The binder covers a greasy stretch of helices on its target, an Hsp20/alpha crystallin family protein from Bacillaceae, and reaches across a loop to neighbouring strands. It is a 76-residue minibinder with three helices. Every structure here is a computer model, and every binding effect is predicted from those models, not measured.

Target: MDDQKPFKKRVINQGNQMDWENMHEKVEGVLGEDFWSDIMKVVPRRGPNIDFFETASEGVIVVELPGLESQNHVKVNVSGNQVILDGRIPYPYPVEKEQLTLNERYCGKFKRTIPMSFSFSPEQISASYKNGLLVLKVPKVHREKHVDISFDSE

Starting binder, the first running best: SEQDEEDEKVIKIIKRLLKRLVEIVAKGLGEEAKKKLKEIKNALIEIILQNRDSDRIIDSFLIYRYQASKAILALQ

A model of the two together, with the target as the first chain:
């Protein structure tokens, strides 16, 4: 388990290594005027938190989805070059939502669409669930293999 | 579908605005550039408000915001 620290300004001694932990906050400092903060206020919350990144060989989608007990709570579909996560997180509490003093966890239906910037085969997508994380791996189309041409001998 | 084609048009506008944002930062943040940044911010806010119910448009914005932020940070 990674050690979690409060946000602090760090002394970075790794050359040009960026501190990617707060990239958007740093960029907001460059842009000023609460640029991202103002925009993000109007972005609706539409489901569980998702990270997406690419390696040379695949795209990886990571969904915070604690308590997933069966596949019928989430469906993974493909349309064109888009991966679509369609699911529902039931409200698990014995009190009404209005009785929650803090109400930060997402509950309800969600549909998230993640466009891939690369070609892939839906049949090669794999999904695994561990430690409250649903992980989808989307392999990129393999580099074309050289195919030897057979010539007839006379 | 017709809805997919309309969404793609909106996504292209978002991409263009975010590309413009990166270009403005690359040229330097003078007083005129700051006015253009405010215009881009307001345009993005309006697009998001008009398309709040489109999962595809909102998710695309979030992905392209990340890419633009990465490009801006690299300019520093």
């Amino acid at each position: 388990m990674d050690d979690q620290k409060p946000f602090k300004k760090r002394v970075i001694n790794q050359g040009n290594q960026m501190d990617w932990e707060n990239m958007h906050e740093k960029v907001e400092g460059v842009l000023g005027e609460d640029f991202w903060s103002d925009i993000m206020k109007v972005v609706p919350r539409r489901g569980p938190n998702i990270d997406f990144f690419e390696t040379a060989s695949e795209g990886v989608i990571v969904v915070e989805l604690p308590g997933l007990e069966s596949q019928n709570h989430v469906k993974v579909n493909v349309s064109g070059n888009q991966v679509i996560l369609d699911g529902r997180i039931p409200y698990p509490y014995p009190v009404e939502k209005e009785q929650l003093t803090l109400n930060e966890r997402y509950c309800g239906k969600f549909k998230r669409t993640i466009p891939m910037s690369f070609s892939f085969s839906p049949e090669q997508i794999s999904a695994s669930y561990k430690n409250g994380l649903l992980v989808l791996k989307v392999p990129k189309v393999h580099r074309e293999k050289h195919v030897d041409i057979s010539f007839d001998s006379e | 579908s017709e809805q997919d084609e309309e969404d793609e048009k909106v996504i292209k506008i978002i991409k263009r605005l975010l590309k413009r944002l990166v270009e403005i930062v690359a040229k330097g943040l003078g007083e005129e550039a700051k006015k253009k940044l405010k215009e881009i911010k307001n345009a993005l806010i309006e697009i998001i408000l008009q398309n709040r119910d489109s999962d595809r448009i909102i998710d695309s914005f979030l992905i392209y915001r990340y890419q633009a932020s990465k490009a801006i940070l690299a300019l520093q």

Edits always refer to the binder, and the residues they touch belong to the target.

Problem: Only variants that improve binding qualify. Does L29P, D55S, S69N?

Solution: It qualifies; predicted binding goes up, and all three edits carry forward. In helix 3, Asn69 keeps the hydrogen bond to target Trp36 and adds packing against it. Ser55 trades a salt bridge with target Arg46 for a hydrogen bond to the Lys111 backbone, while Pro29, in a loop, releases Val30. The polar contacts may help, but no edit is isolated.

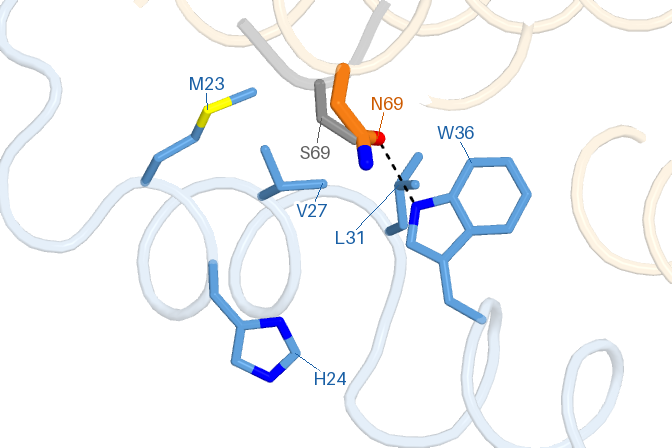
S69N near target Val27 and Trp36, with the old side chain gray, the new one orange and target residues blue. Throughout, dashed lines are the polar contacts of just the one model drawn; a bond that most other predictions lack is treated as absent in the text.

Problem: Does L37W, R52V, R56N make this a weaker binder?

Solution: Yes, a weaker one in the model. Trp37 in helix 2 reaches target Val30 and Phe35 as well as Leu31. But Val52 loses the loop arginine's hydrogen bond to the target's Val42 backbone, and binder Asp59 loses its Arg46 salt bridge, perhaps outweighing the gains.

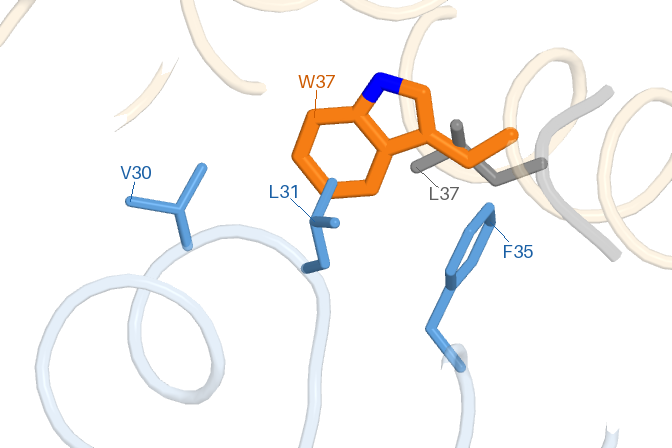
L37W beside target Val30, Leu31 and Phe35.

Problem: Does L37K, I58T, L62F give the target a stronger partner?

Solution: No, a weaker one is predicted. Lys37 and Thr58 exchange packing on target Leu31 and Arg46 for hydrogen bonds, while Phe62 spreads from Met40 to Val43 and Arg46. The new bonds may not repay the lost nonpolar contact.

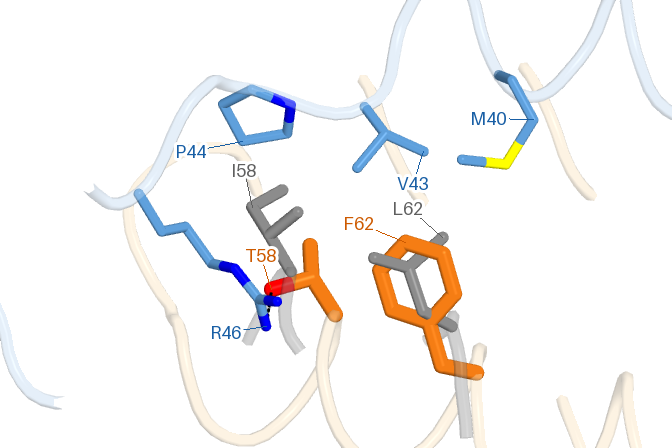
L62F and I58T near target Met40, Val43, Pro44 and Arg46.

Problem: What would you expect V25Q, D59N, R65I to do to binding?

Solution: Probably weaken it, the model says. Asp59 in helix 3 pairs with target Arg46 and Arg112, whereas neutral Asn59 keeps only a hydrogen bond to Arg46. Lost charge pairing is a plausible cause, though Ile65 also gives up target Met40 for Trp20.

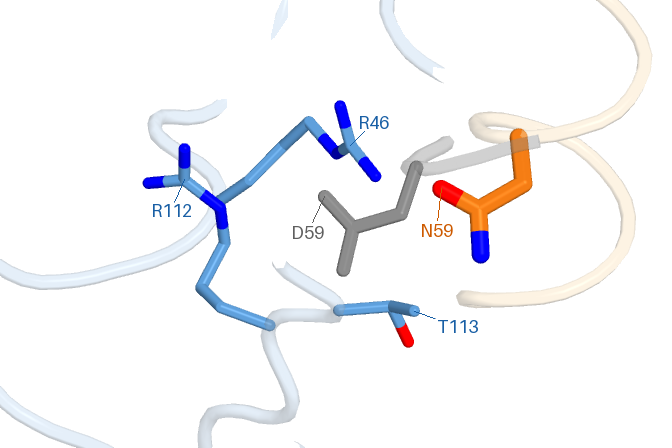
D59N facing target Arg46, Arg112 and Thr113.

Problem: Is binding preserved, improved or reduced following L49S, F61L, Q76I?

Solution: Improved, by prediction, and all three join the running best. At the binder's tip, Ile76 adds target Lys26 to its Val30 contact. Ser49 and Leu61 lose steady target contact, yet binder Leu18 and Leu44 now reach Trp36. Other side chains seem able to cover for the lost phenylalanine.

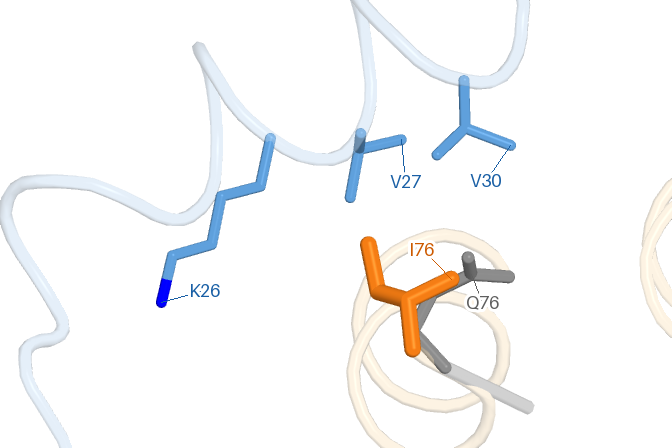
Q76I beside target Lys26, Val27 and Val30.

Problem: How does the L37R, R65K, I76Q variant bind compared with the running best?

Solution: About as well in the model, so the running best stays. Arg37 keeps the packing on target Leu31 and hydrogen-bonds to its backbone, Lys65 stays on Trp36, and Gln76 drops Lys26. Arginine's long stem may stand in for leucine.

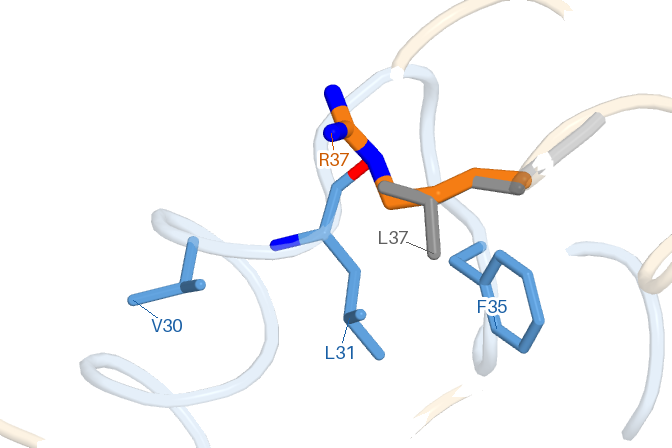
L37R near target Val30, Leu31 and Phe35.

Problem: Does L21M, V25W, I63M qualify as an improvement?

Solution: It doesn't; predicted binding falls sharply. In helix 1, Met21 and Trp25 keep their predecessors' partners. Ile63 packs on target Ile114 and Pro115, but Met63 only grazes the proline. That loss may matter, though contacts alone hardly explain so large a drop.

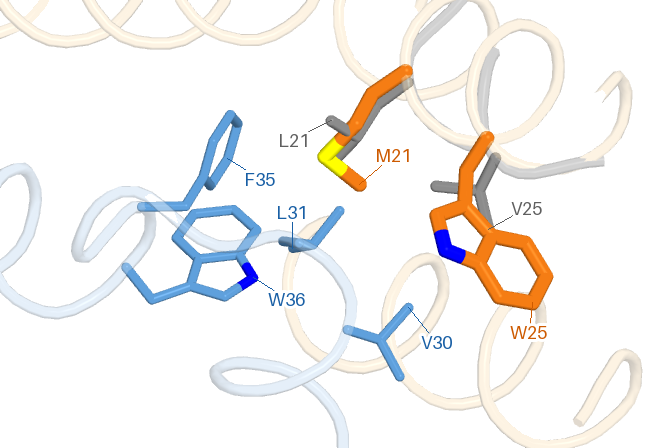
L21M and V25W near target Val30, Leu31, Phe35 and Trp36, with the old binder laid onto the new pose.

Problem: Does I58W, N69M, L73M weaken the binder?

Solution: Yes, the modelled binding is far weaker. In helix 3, Met69 lacks the hydrogen bond to target Trp36, Met73 releases Met18 and Trp20, and bulky Trp58 leaves Pro44 for Val43 and Arg112. Being hydrophobic is apparently not enough.

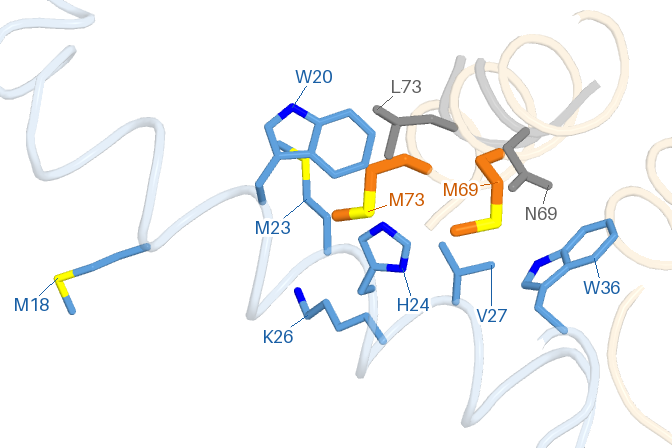
L73M and N69M near target Met18, Trp20, Met23, Val27 and Trp36.

Problem: Does R52N, N69L, I72L make a stronger partner than the running best?

Solution: No, a far weaker one by prediction. Asn52 loses the bond to the target's Val42 backbone, Leu72 lets go of Val27, and Leu69 loses Trp36 altogether. Neither leucine nor methionine at 69 can make asparagine's hydrogen bond, which suggests that a polar group belongs there.

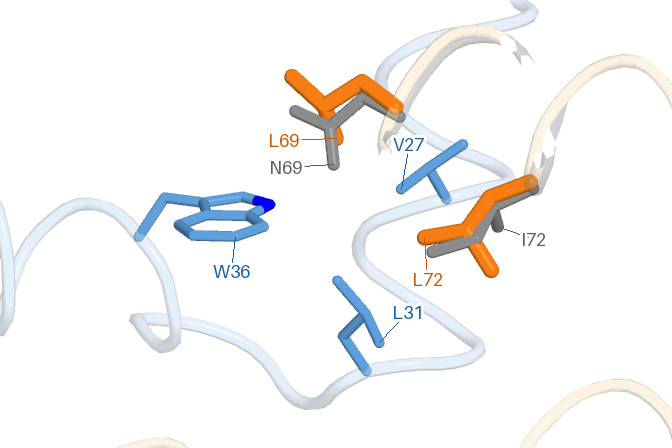
N69L and I72L near target Val27, Leu31 and Trp36.

Problem: What, if anything, should L44K, R65L, L73A do to binding?

Solution: Probably weaken it greatly; the model cannot place the binder with confidence, so new contacts are unknown. Leu44 in helix 2 normally sits against target Phe35, Trp36 and Ile39, where burying a charge is likely costly. Alanine also removes most of Leu73's packing surface.

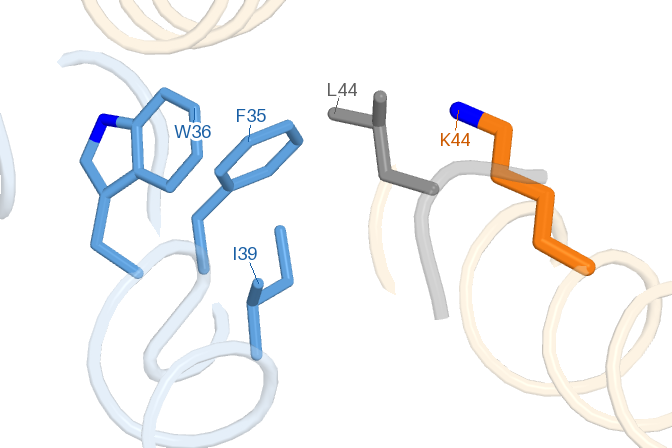
L44K near target Phe35, Trp36 and Ile39, with the variant laid onto the earlier design's pose.

Problem: Does L18F, L62W, R65A preserve, improve or reduce binding?

Solution: Predicted binding is greatly reduced. Phe18 and Ala65 still touch target Trp36, and Trp62 adds Trp20 and Arg46. Binder Leu44 loses Trp36, however, and Arg56 loses Thr113, so the larger rings may be displacing other contacts.

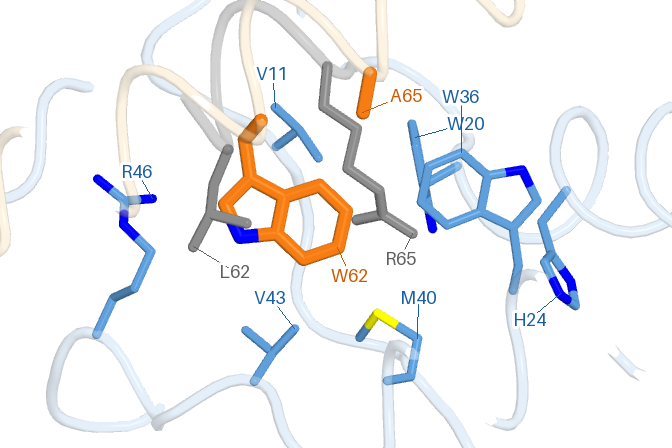
L62W and R65A near target Trp20, Trp36, Met40, Val43 and Arg46.

Problem: How does L18G, L44F, R56K compare with the running best?

Solution: It is predicted to bind much more weakly. Gly18 has no side chain to offer target Trp36 and may loosen helix 1. Phe44 misses Phe35, and Lys56 only brushes Thr113, where arginine packs.

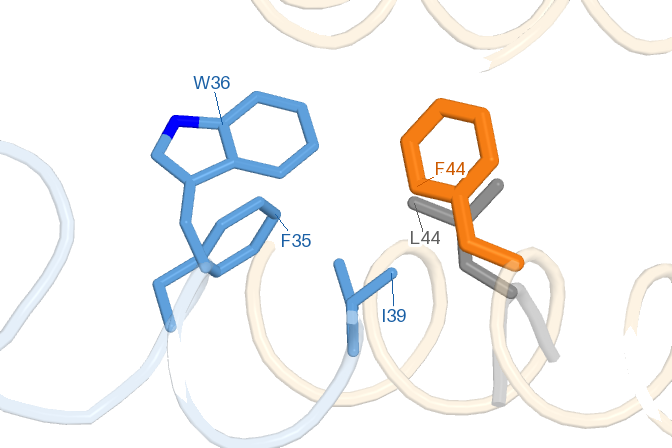
L44F beside target Phe35, Trp36 and Ile39.

Problem: If only gains in binding count, does E8R, I48S, I58T qualify?

Solution: It doesn't; computed binding goes down steeply. Arg8 makes no steady contact. Ile48 in helix 2 rests on target Val42 and Val43, which serine hardly reaches, and Thr58 leaves Pro44. Small polar groups probably cover this nonpolar stretch poorly.

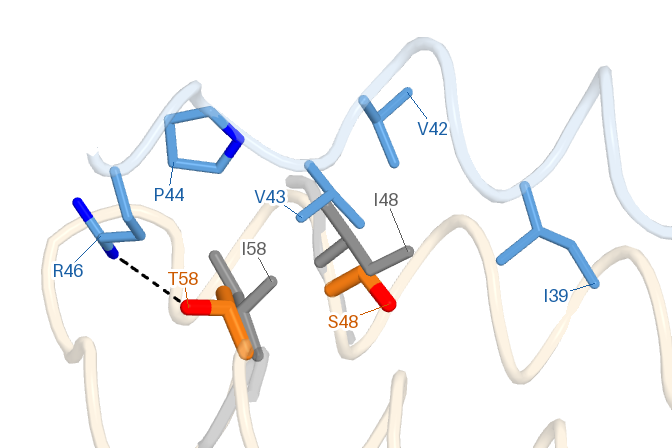
I58T and I48S near target Val42, Val43, Pro44 and Arg46, with the old binder laid onto the new pose.

Problem: Is the binder weaker with K41M, K70A, L73G?

Solution: Yes, far weaker in the prediction. Met41 keeps lysine's packing on target Phe35 and Ile39 but loses the Asp38 salt bridge and the hydrogen bond to the Glu33 backbone. Ala70 and Gly73 both abandon Trp20, so the damage could come from either helix.

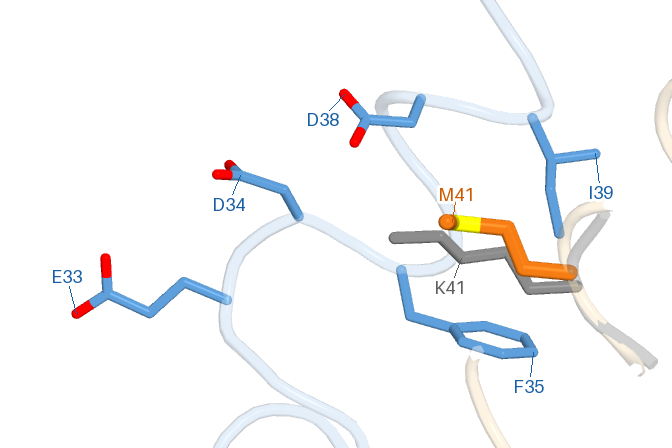
K41M near target Glu33, Phe35, Asp38 and Ile39.

Problem: Would L21K, K41R, Q67N give the target a stronger partner?

Solution: No, the model gives a much weaker one. Lys21 keeps only target Phe35, losing Leu31 and Trp36, likely a poor setting for a charge. Arg41 retains the Asp38 salt bridge but misses the Glu33 backbone. Position 67 has no steady contact either way.

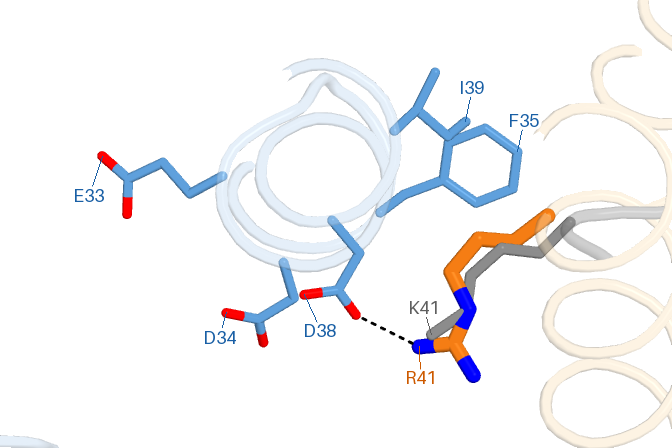
K41R near target Glu33, Phe35 and Asp38.

Problem: What would you expect from K41R, R56A, I58N?

Solution: Probably much weaker binding, according to the model. Ala56 releases target Thr113, Asn58 trades Arg46 for Val43, and Arg41 again misses the Glu33 backbone. Position 41 may need lysine's shape as well as its charge, though it never changes alone.

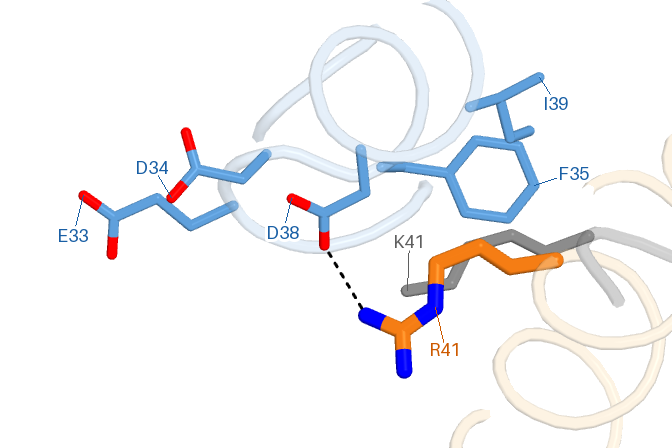
K41R beside target Glu33, Asp38 and Ile39.

Problem: Is binding preserved, improved or reduced after V22I, S60T, R65K?

Solution: Improved in the prediction, and all three edits are kept. Lys65 adds target Met40 to its Trp36 contact. Ile22 stays off the target, and Thr60, like serine, only skims Pro115. R65K also appears in a trial with unchanged predicted binding, so it cannot take sole credit.

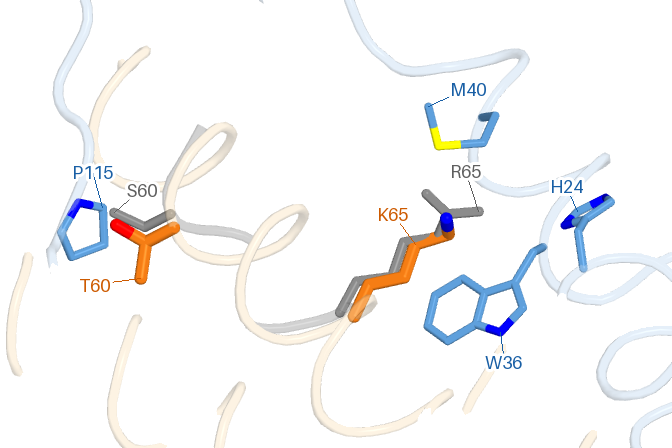
R65K and S60T with target Trp36, Met40 and Pro115.

The overall best carries V22I, L29P, L49S, D55S, S60T, F61L, R65K, S69N and Q76I. It has a confidently modelled interface and is predicted to bind far better than the start.

Final binder: SEQDEEDEKVIKIIKRLLKRLIEIVAKGPGEEAKKKLKEIKNALIEIISQNRDSSRIIDTLLIYKYQANKAILALI

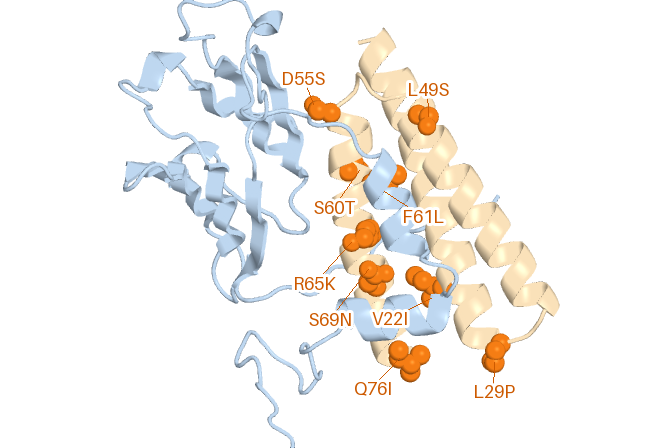
The final complex, with the target pale blue, the binder pale orange and side chains that differ from the start as orange spheres.

So what does this target want? Edits come in threes, so each preference is an inference. The predictions favor medium-sized aliphatic side chains on the binder: Leu18, Leu21 and Leu44 around target Phe35 and Trp36, Ile48, Ile58 and Leu62 along Met40 to Pro44, Ile63 on Ile114 and Pro115, and Ile72 and Leu73 near Val27 and Met23.

They also favor well-placed polar groups: binder Lys41 for Asp38 and the Glu33 backbone, Arg52 for the Val42 backbone, Asp59 for Arg46 and Arg112, and Asn69 for Trp36. Arg56 packs on target Thr113, and a long basic side chain suits position 65. They argue against charges at binder positions 21 and 44, shrinking 18, 48 or 73, placing aromatic rings at 58 or 62, and giving up the polar anchors for extra hydrophobic bulk.